# Designing a minibinder against a porphobilinogen deaminase C-terminal domain-containing protein

The target is a porphobilinogen deaminase C-terminal domain-containing protein from a Verrucomicrobiota bacterium.

Target sequence: MRAIVGSANDHEMLLCLRAEREFLRLLQGDCNSPVAVLATIENGMMKLRAQVFDQPSVAPREARVEGTCDDGEGLAGELLRQINGEQE

Starting minibinder: SEYAEIKKELENDPLFFLTSVDEKGYKYILMEIKPGKWRLIIIKLKKDKKGEEYIESVEIIDVEIPSSLNNFEIWKKFKELVKEWEKKNQ

Here is the predicted structure of the unmutated complex.
Amino acid sequence: MRAIVGSANDHEMLLCLRAEREFLRLLQGDCNSPVAVLATIENGMMKLRAQVFDQPSVAPREARVEGTCDDGEGLAGELLRQINGEQE
Amino acid sequence: SEYAEIKKELENDPLFFLTSVDEKGYKYILMEIKPGKWRLIIIKLKKDKKGEEYIESVEIIDVEIPSSLNNFEIWKKFKELVKEWEKKNQ
Repeated sequence: MRAIVGSANDHEMLLCLRAEREFLRLLQGDCNSPVAVLATIENGMMKLRAQVFDQPSVAPREARVEGTCDDGEGLAGELLRQINGEQE
Repeated sequence: SEYAEIKKELENDPLFFLTSVDEKGYKYILMEIKPGKWRLIIIKLKKDKKGEEYIESVEIIDVEIPSSLNNFEIWKKFKELVKEWEKKNQ
């Protein structure tokens, strides 16, 4: 069954999709390596998280960040830095 | 909306999920709801004449994937499912 979405939430969904897409762009990961990234918005705050799988049966690299939903691209960069183990 | 419900499911407690984006900007999610029972979610994005992005549609397809597969095997299955969908929906 196919569903069509046409809701007042399109703006927040677009903000989430842009942050997720930016993370994937920055990761520049191997297309054969699994990745999960998810953005959600609650009360103007975006929560962005990811898991990056390097090997079968090995725990993924993972992290979570949060901040203003207006700066999803910045959050994506921060998320990647945390995934890679970079401290600020 | 149905997409909002999917986002809540992902936020609250998926067993496992994977994501990808193609060159058109379409987003794909493969998420496990129960052992062996998955959903392929396709989010089609378009730009209007002013260049502004909008969500054209969300499609959800129920899929069964053997619980014995590891994450890399599931990733390969995910790519196969997306290619099959693209061929039908060209």

Every structure and binding outcome described here is a computer prediction, and none has been measured.

## Variant 1: leucine 15 to asparagine

Changing leucine 15 to asparagine gives a worse predicted binder than the incumbent, the best design so far, which here is the starting one. Neither side chain in this binder loop touches the target steadily. Elsewhere some contacts form while others go, including binder Ile55 against target Leu17 and binder Phe72 against target Phe53. Any effect is presumably indirect, and the edit is dropped.

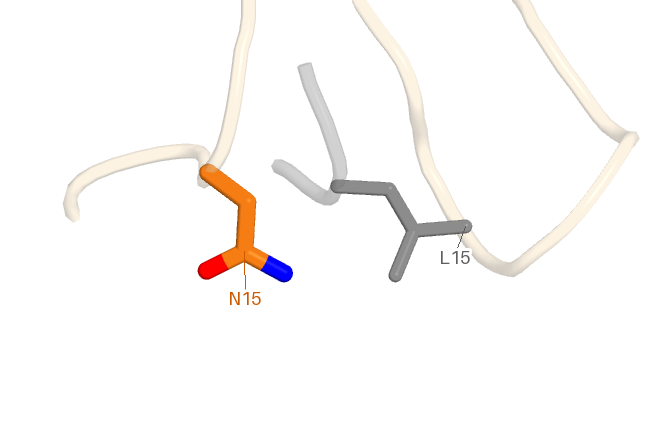
Leucine 15 to asparagine, with the old side chain gray and the new one orange; target residues are blue in close-ups, but none is near enough to appear here. The close-ups each come from a single predicted structure, whose polar contacts are dashed; only those that persist from model to model count as bonds in the text.

## Variant 2: phenylalanine 16 to alanine, tryptophan 75 to phenylalanine

With phenylalanine 16 changed to alanine and tryptophan 75 to phenylalanine, the binder is expected to bind far less tightly. No reliable bound arrangement emerges. In the incumbent, binder loop residue Phe16 has no steady contact, while Trp75, in the second helix, lies along target Asn32 to Val35 and hydrogen bonds to the Cys31 backbone. Phenylalanine is smaller and lacks that donor, a plausible cost, though the edits cannot be separated. Both are discarded.

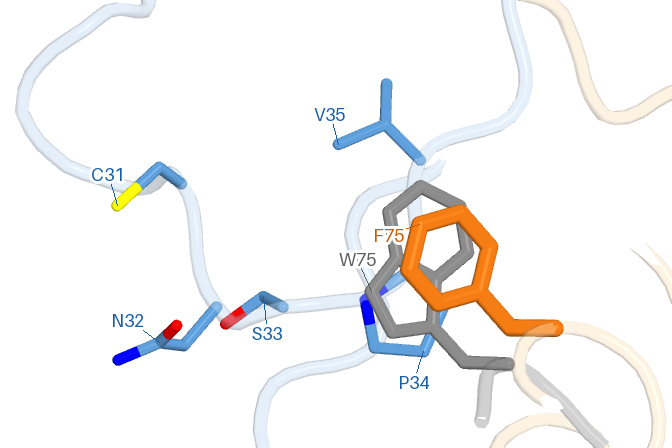
Tryptophan 75 to phenylalanine, beside target Cys31 through Val35.

## Variant 3: lysine 79 to glutamate

Carrying lysine 79 to glutamate, the binder forms a weaker predicted interaction than the incumbent does. From the binder's second helix, Lys79 hydrogen bonds to target Asn32 and the Cys31 backbone. Glutamate, a poor partner for a backbone carbonyl, makes no steady contact. The binder also shifts, pulling its Ile43 and Ile55 off target Leu17, so the cost may extend beyond the local bonds. Lysine stays.

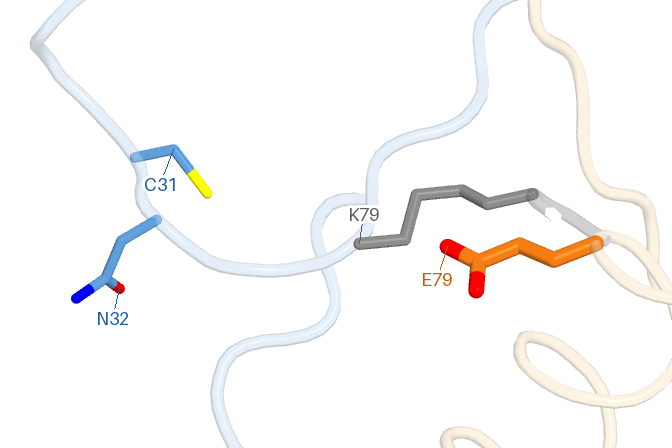
Lysine 79 to glutamate, near target Cys31 and Asn32.

## Variant 4: glutamate 11 to glycine, tryptophan 75 to phenylalanine

Glutamate 11 to glycine with tryptophan 75 to phenylalanine makes what is probably a far worse binder, according to the prediction. Glycine gives up the contact with target Thr40 and may loosen the binder's first helix. Binder Phe75 retains only Pro34 from the target stretch that tryptophan covers. Two poor outcomes now share this edit, casting suspicion on it without isolating it. The incumbent stands.

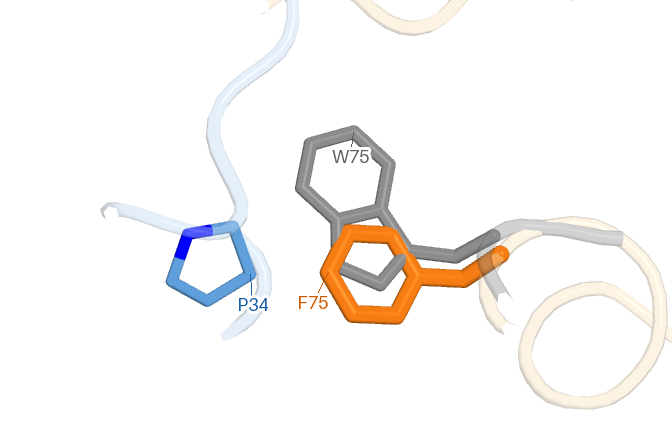
Tryptophan 75 to phenylalanine beside target Pro34, with the old binder laid onto the new pose.

## Variant 5: leucine 18 to tryptophan, phenylalanine 72 to aspartate

Leucine 18 to tryptophan with phenylalanine 72 to aspartate is a large predicted loss for binding. The variant has no dependable placement on the target. In the incumbent, Leu18 of the first strand and Phe72 of the second helix both touch target Pro34, and Phe72 also covers the target loop from Phe53 to Pro56. Aspartate brings a charge to these rings and close to target Asp54, which likely suits them poorly, although the bulky tryptophan may contribute. Neither edit is kept.

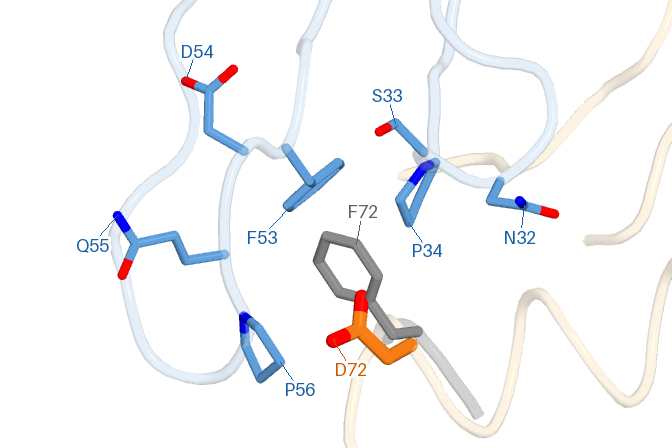
Phenylalanine 72 to aspartate among target Asn32 to Pro34 and Phe53 to Pro56, with the variant laid onto the earlier design's pose.

## Variant 6: phenylalanine 72 to tryptophan

The phenylalanine 72 to tryptophan variant is modelled as a worse binder than the incumbent. The larger ring still meets target Pro34 and Asp54 to Pro56, but trades Phe53 for Ser33. This suggests that the site rewards a particular fit, perhaps including contact with target Phe53, more than sheer aromatic area. Phenylalanine remains.

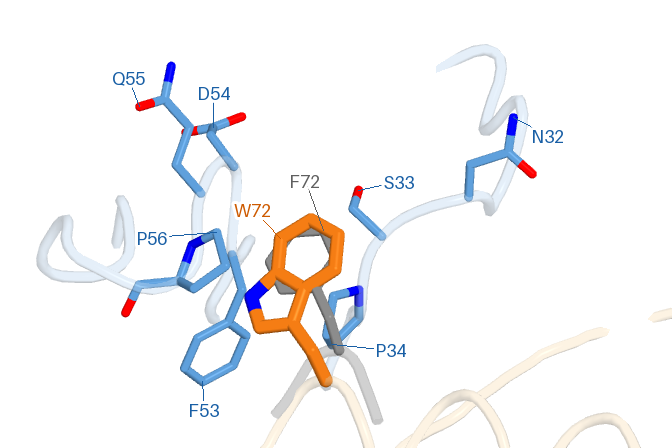
Phenylalanine 72 to tryptophan, with target Pro34, Phe53, Pro56 and their neighbors.

## Variant 7: serine 20 to lysine, phenylalanine 72 to valine

With serine 20 changed to lysine and phenylalanine 72 to valine, much looser binding is expected. Ser20, in the binder's first strand, only grazes target Leu24, and lysine finds no steady partner. Binder Val72 reaches target Pro56 alone, apparently too short to span the site. That agrees with the other substitutions for Phe72, but Lys20 may share responsibility. Both edits are dropped.

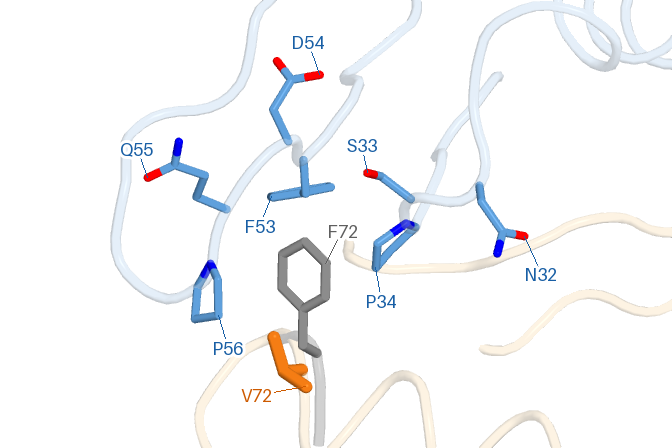
Phenylalanine 72 to valine, with target Asn32 to Pro34 and Phe53 to Pro56.

## Variant 8: proline 14 to lysine, lysine 27 to leucine

Carrying proline 14 to lysine and lysine 27 to leucine, the binder forms a far stronger predicted interaction than the incumbent does. Binder loop residue Pro14 just brushes target Arg49, and Lys14 has no steady contact. In the second strand, binder Lys27 rests on target Leu17 and forms a salt bridge with Glu20, whereas Leu27 lightly touches these two and Leu24.

Elsewhere, binder Tyr3 gains target Leu17 and binder Thr19 adds a hydrogen bond to the target Val35 backbone, while binder Lys79 loses its bond to Cys31. The contacts hardly explain so large a gain. Leucine may suit the nonpolar face of the target helix, or removing proline may relax the binder loop. Both edits enter the new incumbent.

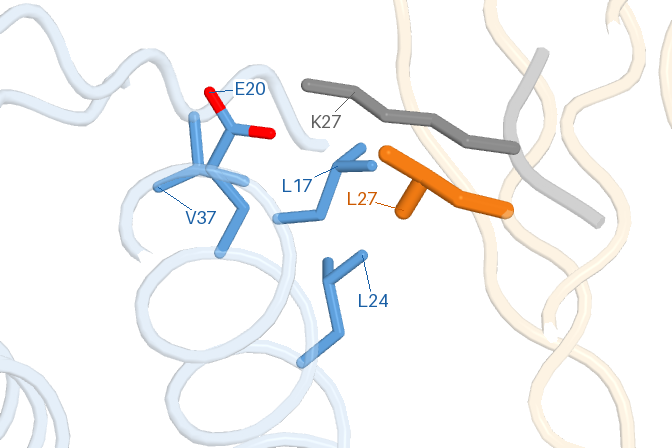
Lysine 27 to leucine, facing target Leu17, Glu20, Leu24 and Val37.

## Variant 9: glutamate 11 to leucine, valine 21 to histidine

Glutamate 11 to leucine with valine 21 to histidine is probably a neutral change in predicted binding. Binder Leu11 keeps target Thr40 and adds Leu38. In the first strand, binder Val21 lies against target Arg21 and Leu24, contacts that histidine gives up. A gain and a loss may cancel, or both may be minor. The incumbent is retained.

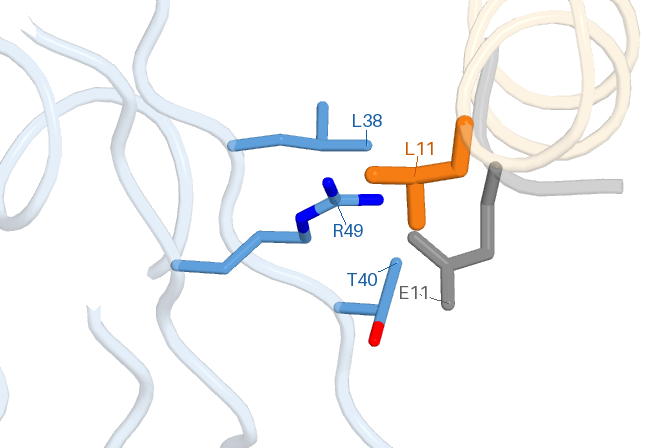
Glutamate 11 to leucine, near target Leu38, Thr40 and Arg49.

## Variant 10: alanine 4 to methionine, isoleucine 55 to tyrosine

Alanine 4 to methionine with isoleucine 55 to tyrosine is computed to be binding-neutral. Methionine in the binder's first helix settles against target Met13, which alanine scarcely reaches. Tyr55, in the binder's fourth strand, adds target Leu14 to isoleucine's Met13 and Leu17, while binder Val21 loses target Arg21. This patch seems to accept larger side chains without rewarding this pair, so neither is adopted.

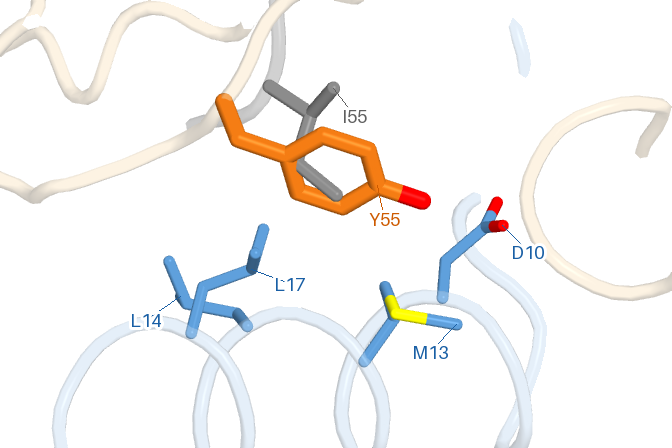
Isoleucine 55 to tyrosine, with target Asp10, Met13, Leu14 and Leu17.

## Variant 11: phenylalanine 16 to tyrosine, leucine 45 to isoleucine

The variant with phenylalanine 16 to tyrosine and leucine 45 to isoleucine is predicted to bind about as well as the incumbent. Binder Phe16 now touches target Phe53. Tyrosine instead meets target Glu20 and Leu38, hydrogen bonding to Glu20 and pairing its backbone with Val37. In the binder's third strand, position 45 swaps target Arg21 for Leu14. These exchanges appear to balance, and the incumbent stays.

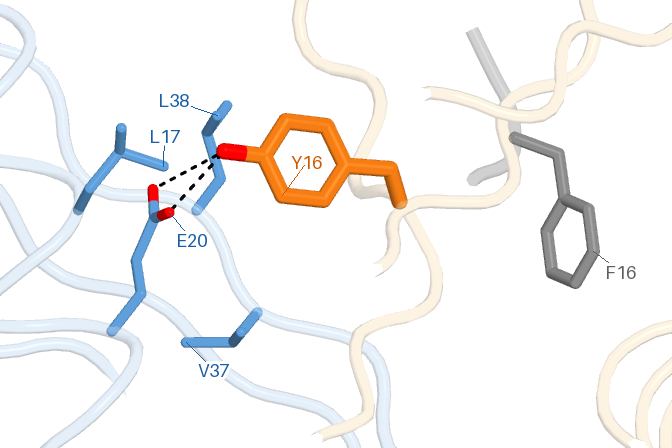
Phenylalanine 16 to tyrosine near target Leu17, Glu20, Val37 and Leu38, with the old binder laid onto the new pose.

## Variant 12: phenylalanine 17 to tyrosine, valine 21 to isoleucine

With phenylalanine 17 changed to tyrosine and valine 21 to isoleucine, the binder is expected to bind about as tightly. In its first strand, Tyr17 keeps target Ala36 but loses Val37, while Ile21 adds target Arg25 to Arg21 and Leu24. Both edits largely preserve side-chain shape, which may explain the tolerance. Neither carries forward.

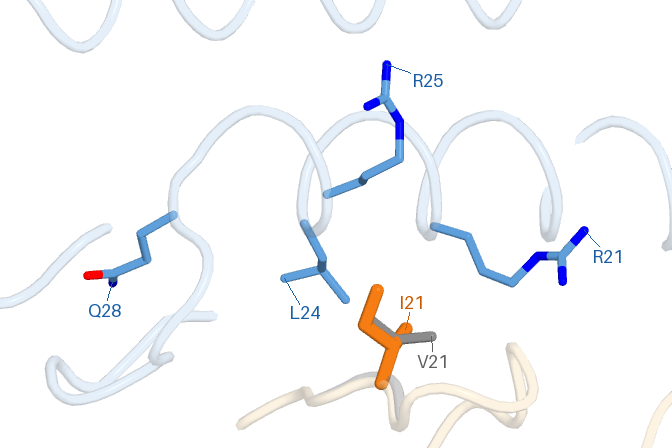
Valine 21 to isoleucine, against target Arg21, Leu24, Arg25 and Gln28.

## Variant 13: leucine 18 to tyrosine

Carrying leucine 18 to tyrosine, the binder forms a predicted interaction that roughly matches the incumbent's. The ring keeps target Pro34 and reaches Phe53, but binder Phe16 loses Phe53, so one contact may simply replace another. This tolerance of a ring also hints that Asp72 was the larger problem in variant 5. Leucine stays.

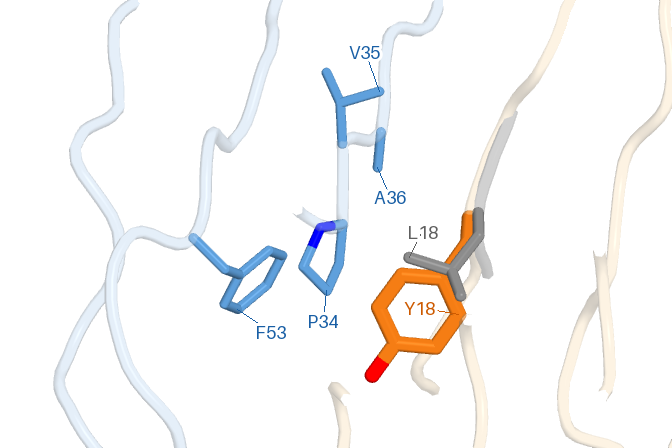
Leucine 18 to tyrosine, beside target Pro34, Val35, Ala36 and Phe53.

## Variant 14: threonine 19 to aspartate

Threonine 19 to aspartate is probably neutral, judging by the prediction. Binder Thr19 pairs its first-strand backbone with target Val35, hydrogen bonds to the Val35 and Val37 backbones, and rests against Val37. Aspartate loses all this and only skims target Arg21 and Leu24. The binder shifts, and new contacts, such as its Phe17 on target Leu17, may compensate. An equal outcome can thus conceal a different interface. Threonine is kept.

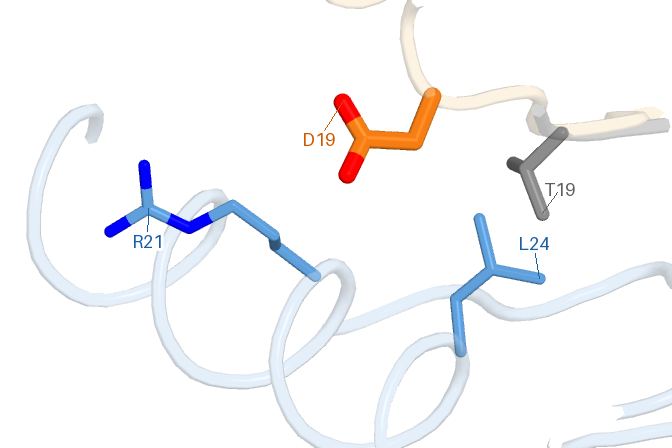
Threonine 19 to aspartate near target Arg21 and Leu24, with the old binder laid onto the new pose.

## Variant 15: glutamate 11 to glutamine

Glutamate 11 to glutamine is binding-neutral in the prediction. Both side chains lean from the binder's first helix onto target Thr40, suggesting that the negative charge contributes little. The incumbent is unchanged.

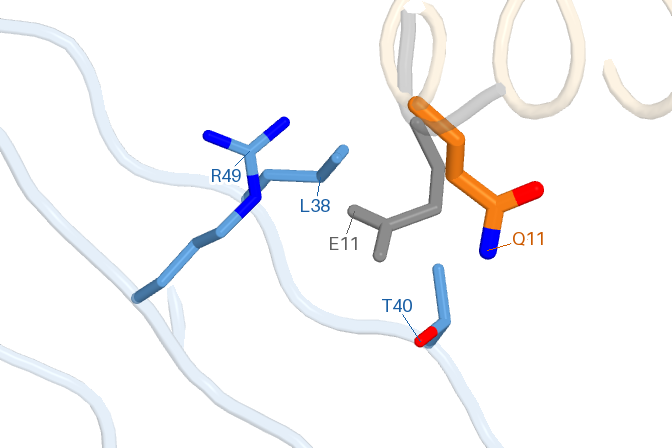
Glutamate 11 to glutamine, with target Leu38, Thr40 and Arg49.

## Variant 16: leucine 45 to phenylalanine

The leucine 45 to phenylalanine variant is a better predicted binder than the incumbent. From the binder's third strand, leucine reaches only target Arg21, whereas phenylalanine covers Leu14, Leu17 and Arg21 along successive turns of the target helix. Binder Thr19 also gains target Leu24. The broad ring plausibly buries a nonpolar stripe that leucine, or the isoleucine of variant 11, covers only partly. This variant becomes the incumbent.

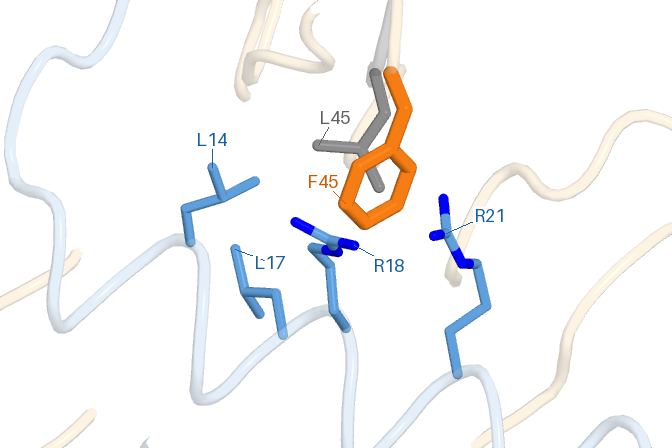
Leucine 45 to phenylalanine, against target Leu14, Leu17, Arg18 and Arg21.

## Variant 17: threonine 19 to lysine

With threonine 19 changed to lysine, the binder is expected to bind less tightly. Lysine loses threonine's hydrogen bonds to target Val35 and Val37 and keeps only a glancing contact with Leu24. The binder shifts, and its Phe16 and Leu18 take over the backbone pairing. Aspartate was tolerated in the previous incumbent despite similar losses, so lysine's length or charge may be what matters. The edit is dropped.

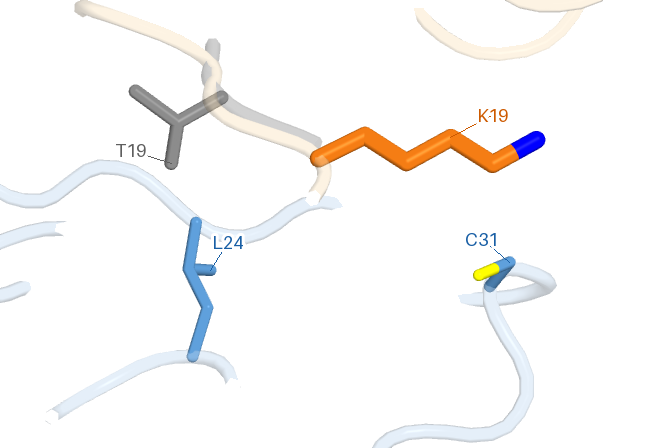
Threonine 19 to lysine near target Leu24 and Cys31, with the old binder laid onto the new pose.

## Variant 18: valine 21 to phenylalanine

Carrying valine 21 to phenylalanine, the binder forms a weaker modelled interaction than the incumbent does. The ring keeps target Arg21 and Leu24 but loses Gln28, including a hydrogen bond from the binder backbone. Phenylalanine may be too bulky to sit closely here, though isoleucine and histidine were tolerated alongside other edits. Valine remains.

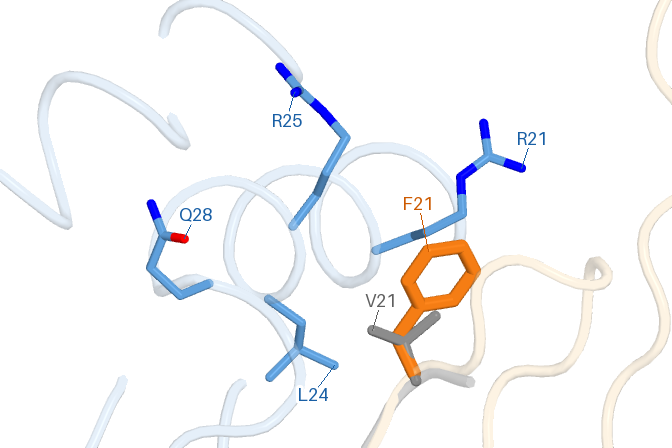
Valine 21 to phenylalanine, with target Arg21, Leu24, Arg25 and Gln28.

## Variant 19: asparagine 12 to lysine, threonine 19 to lysine

Asparagine 12 to lysine with threonine 19 to lysine is probably far worse for binding, the prediction indicates. Position 12, in the binder's first helix, has no steady contact either way. This time binder Lys19 keeps most of threonine's contacts and adds a salt bridge to target Glu20. However, binder Leu10 and Val21 lose their backbone bonds to target Arg49 and Gln28, and binder Trp75 leaves target Val35. Lysine may again disturb the wider fit, but the contacts explain the size of the loss poorly. Neither edit is kept.

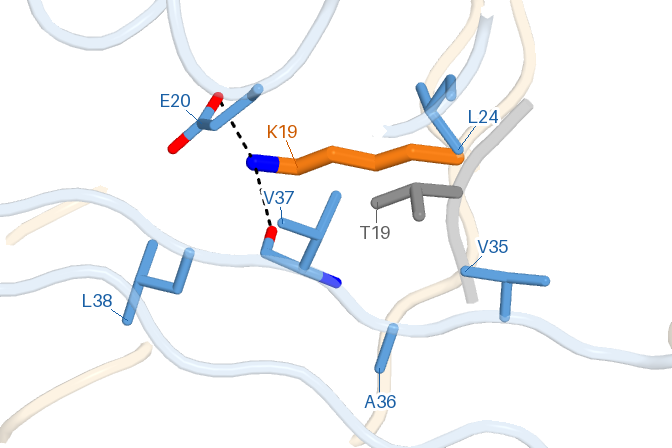
Threonine 19 to lysine, among target Glu20, Leu24 and Val35 to Leu38.

## What the target wants from a binder

The best design comes from variant 16 and carries proline 14 to lysine, lysine 27 to leucine and leucine 45 to phenylalanine. It is predicted to bind far better than the starting design, with a confidently modelled interface.

Final minibinder: SEYAEIKKELENDKLFFLTSVDEKGYLYILMEIKPGKWRLIIIKFKKDKKGEEYIESVEIIDVEIPSSLNNFEIWKKFKELVKEWEKKNQ

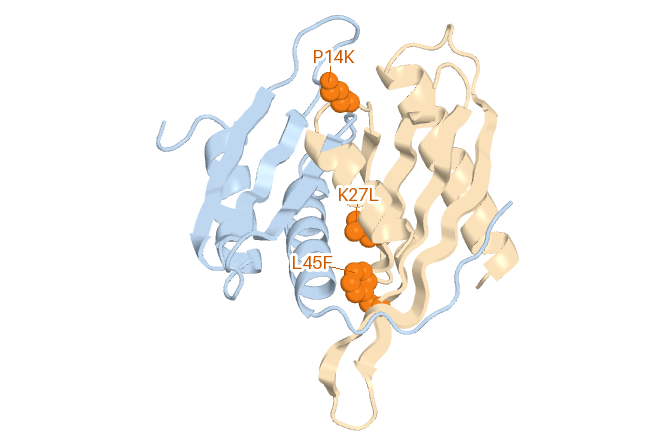
The final complex, with the target pale blue, the binder pale orange and side chains that differ from the start as orange spheres.

Along the target helix bearing Met13, Leu14, Leu17 and Arg21, the predictions favor nonpolar cover from binder Tyr3, Leu27, Ile43, Phe45 and Ile55, with binder Glu53 pairing with target Arg18 and Arg21. The ring at 45 is the one gain traced to a single edit, while Leu27 and Lys14 are supported only together.

At the target strand around Val35 and Val37, they favor backbone pairing through a compact Thr19 on the binder, with a modest side chain such as valine at 21. Over the target loops around Pro34 and Phe53, they favor phenylalanine at binder position 72 and, less certainly, tryptophan at 75. Binder positions 11 and 18 allow some variety.

The predictions argue against lysine at binder position 19, phenylalanine at 21, glutamate at 79, asparagine at 15 and every replacement tried at 72. Added contacts, even a salt bridge, do not by themselves improve predicted binding, so each edit is best judged by its effect on the whole interface.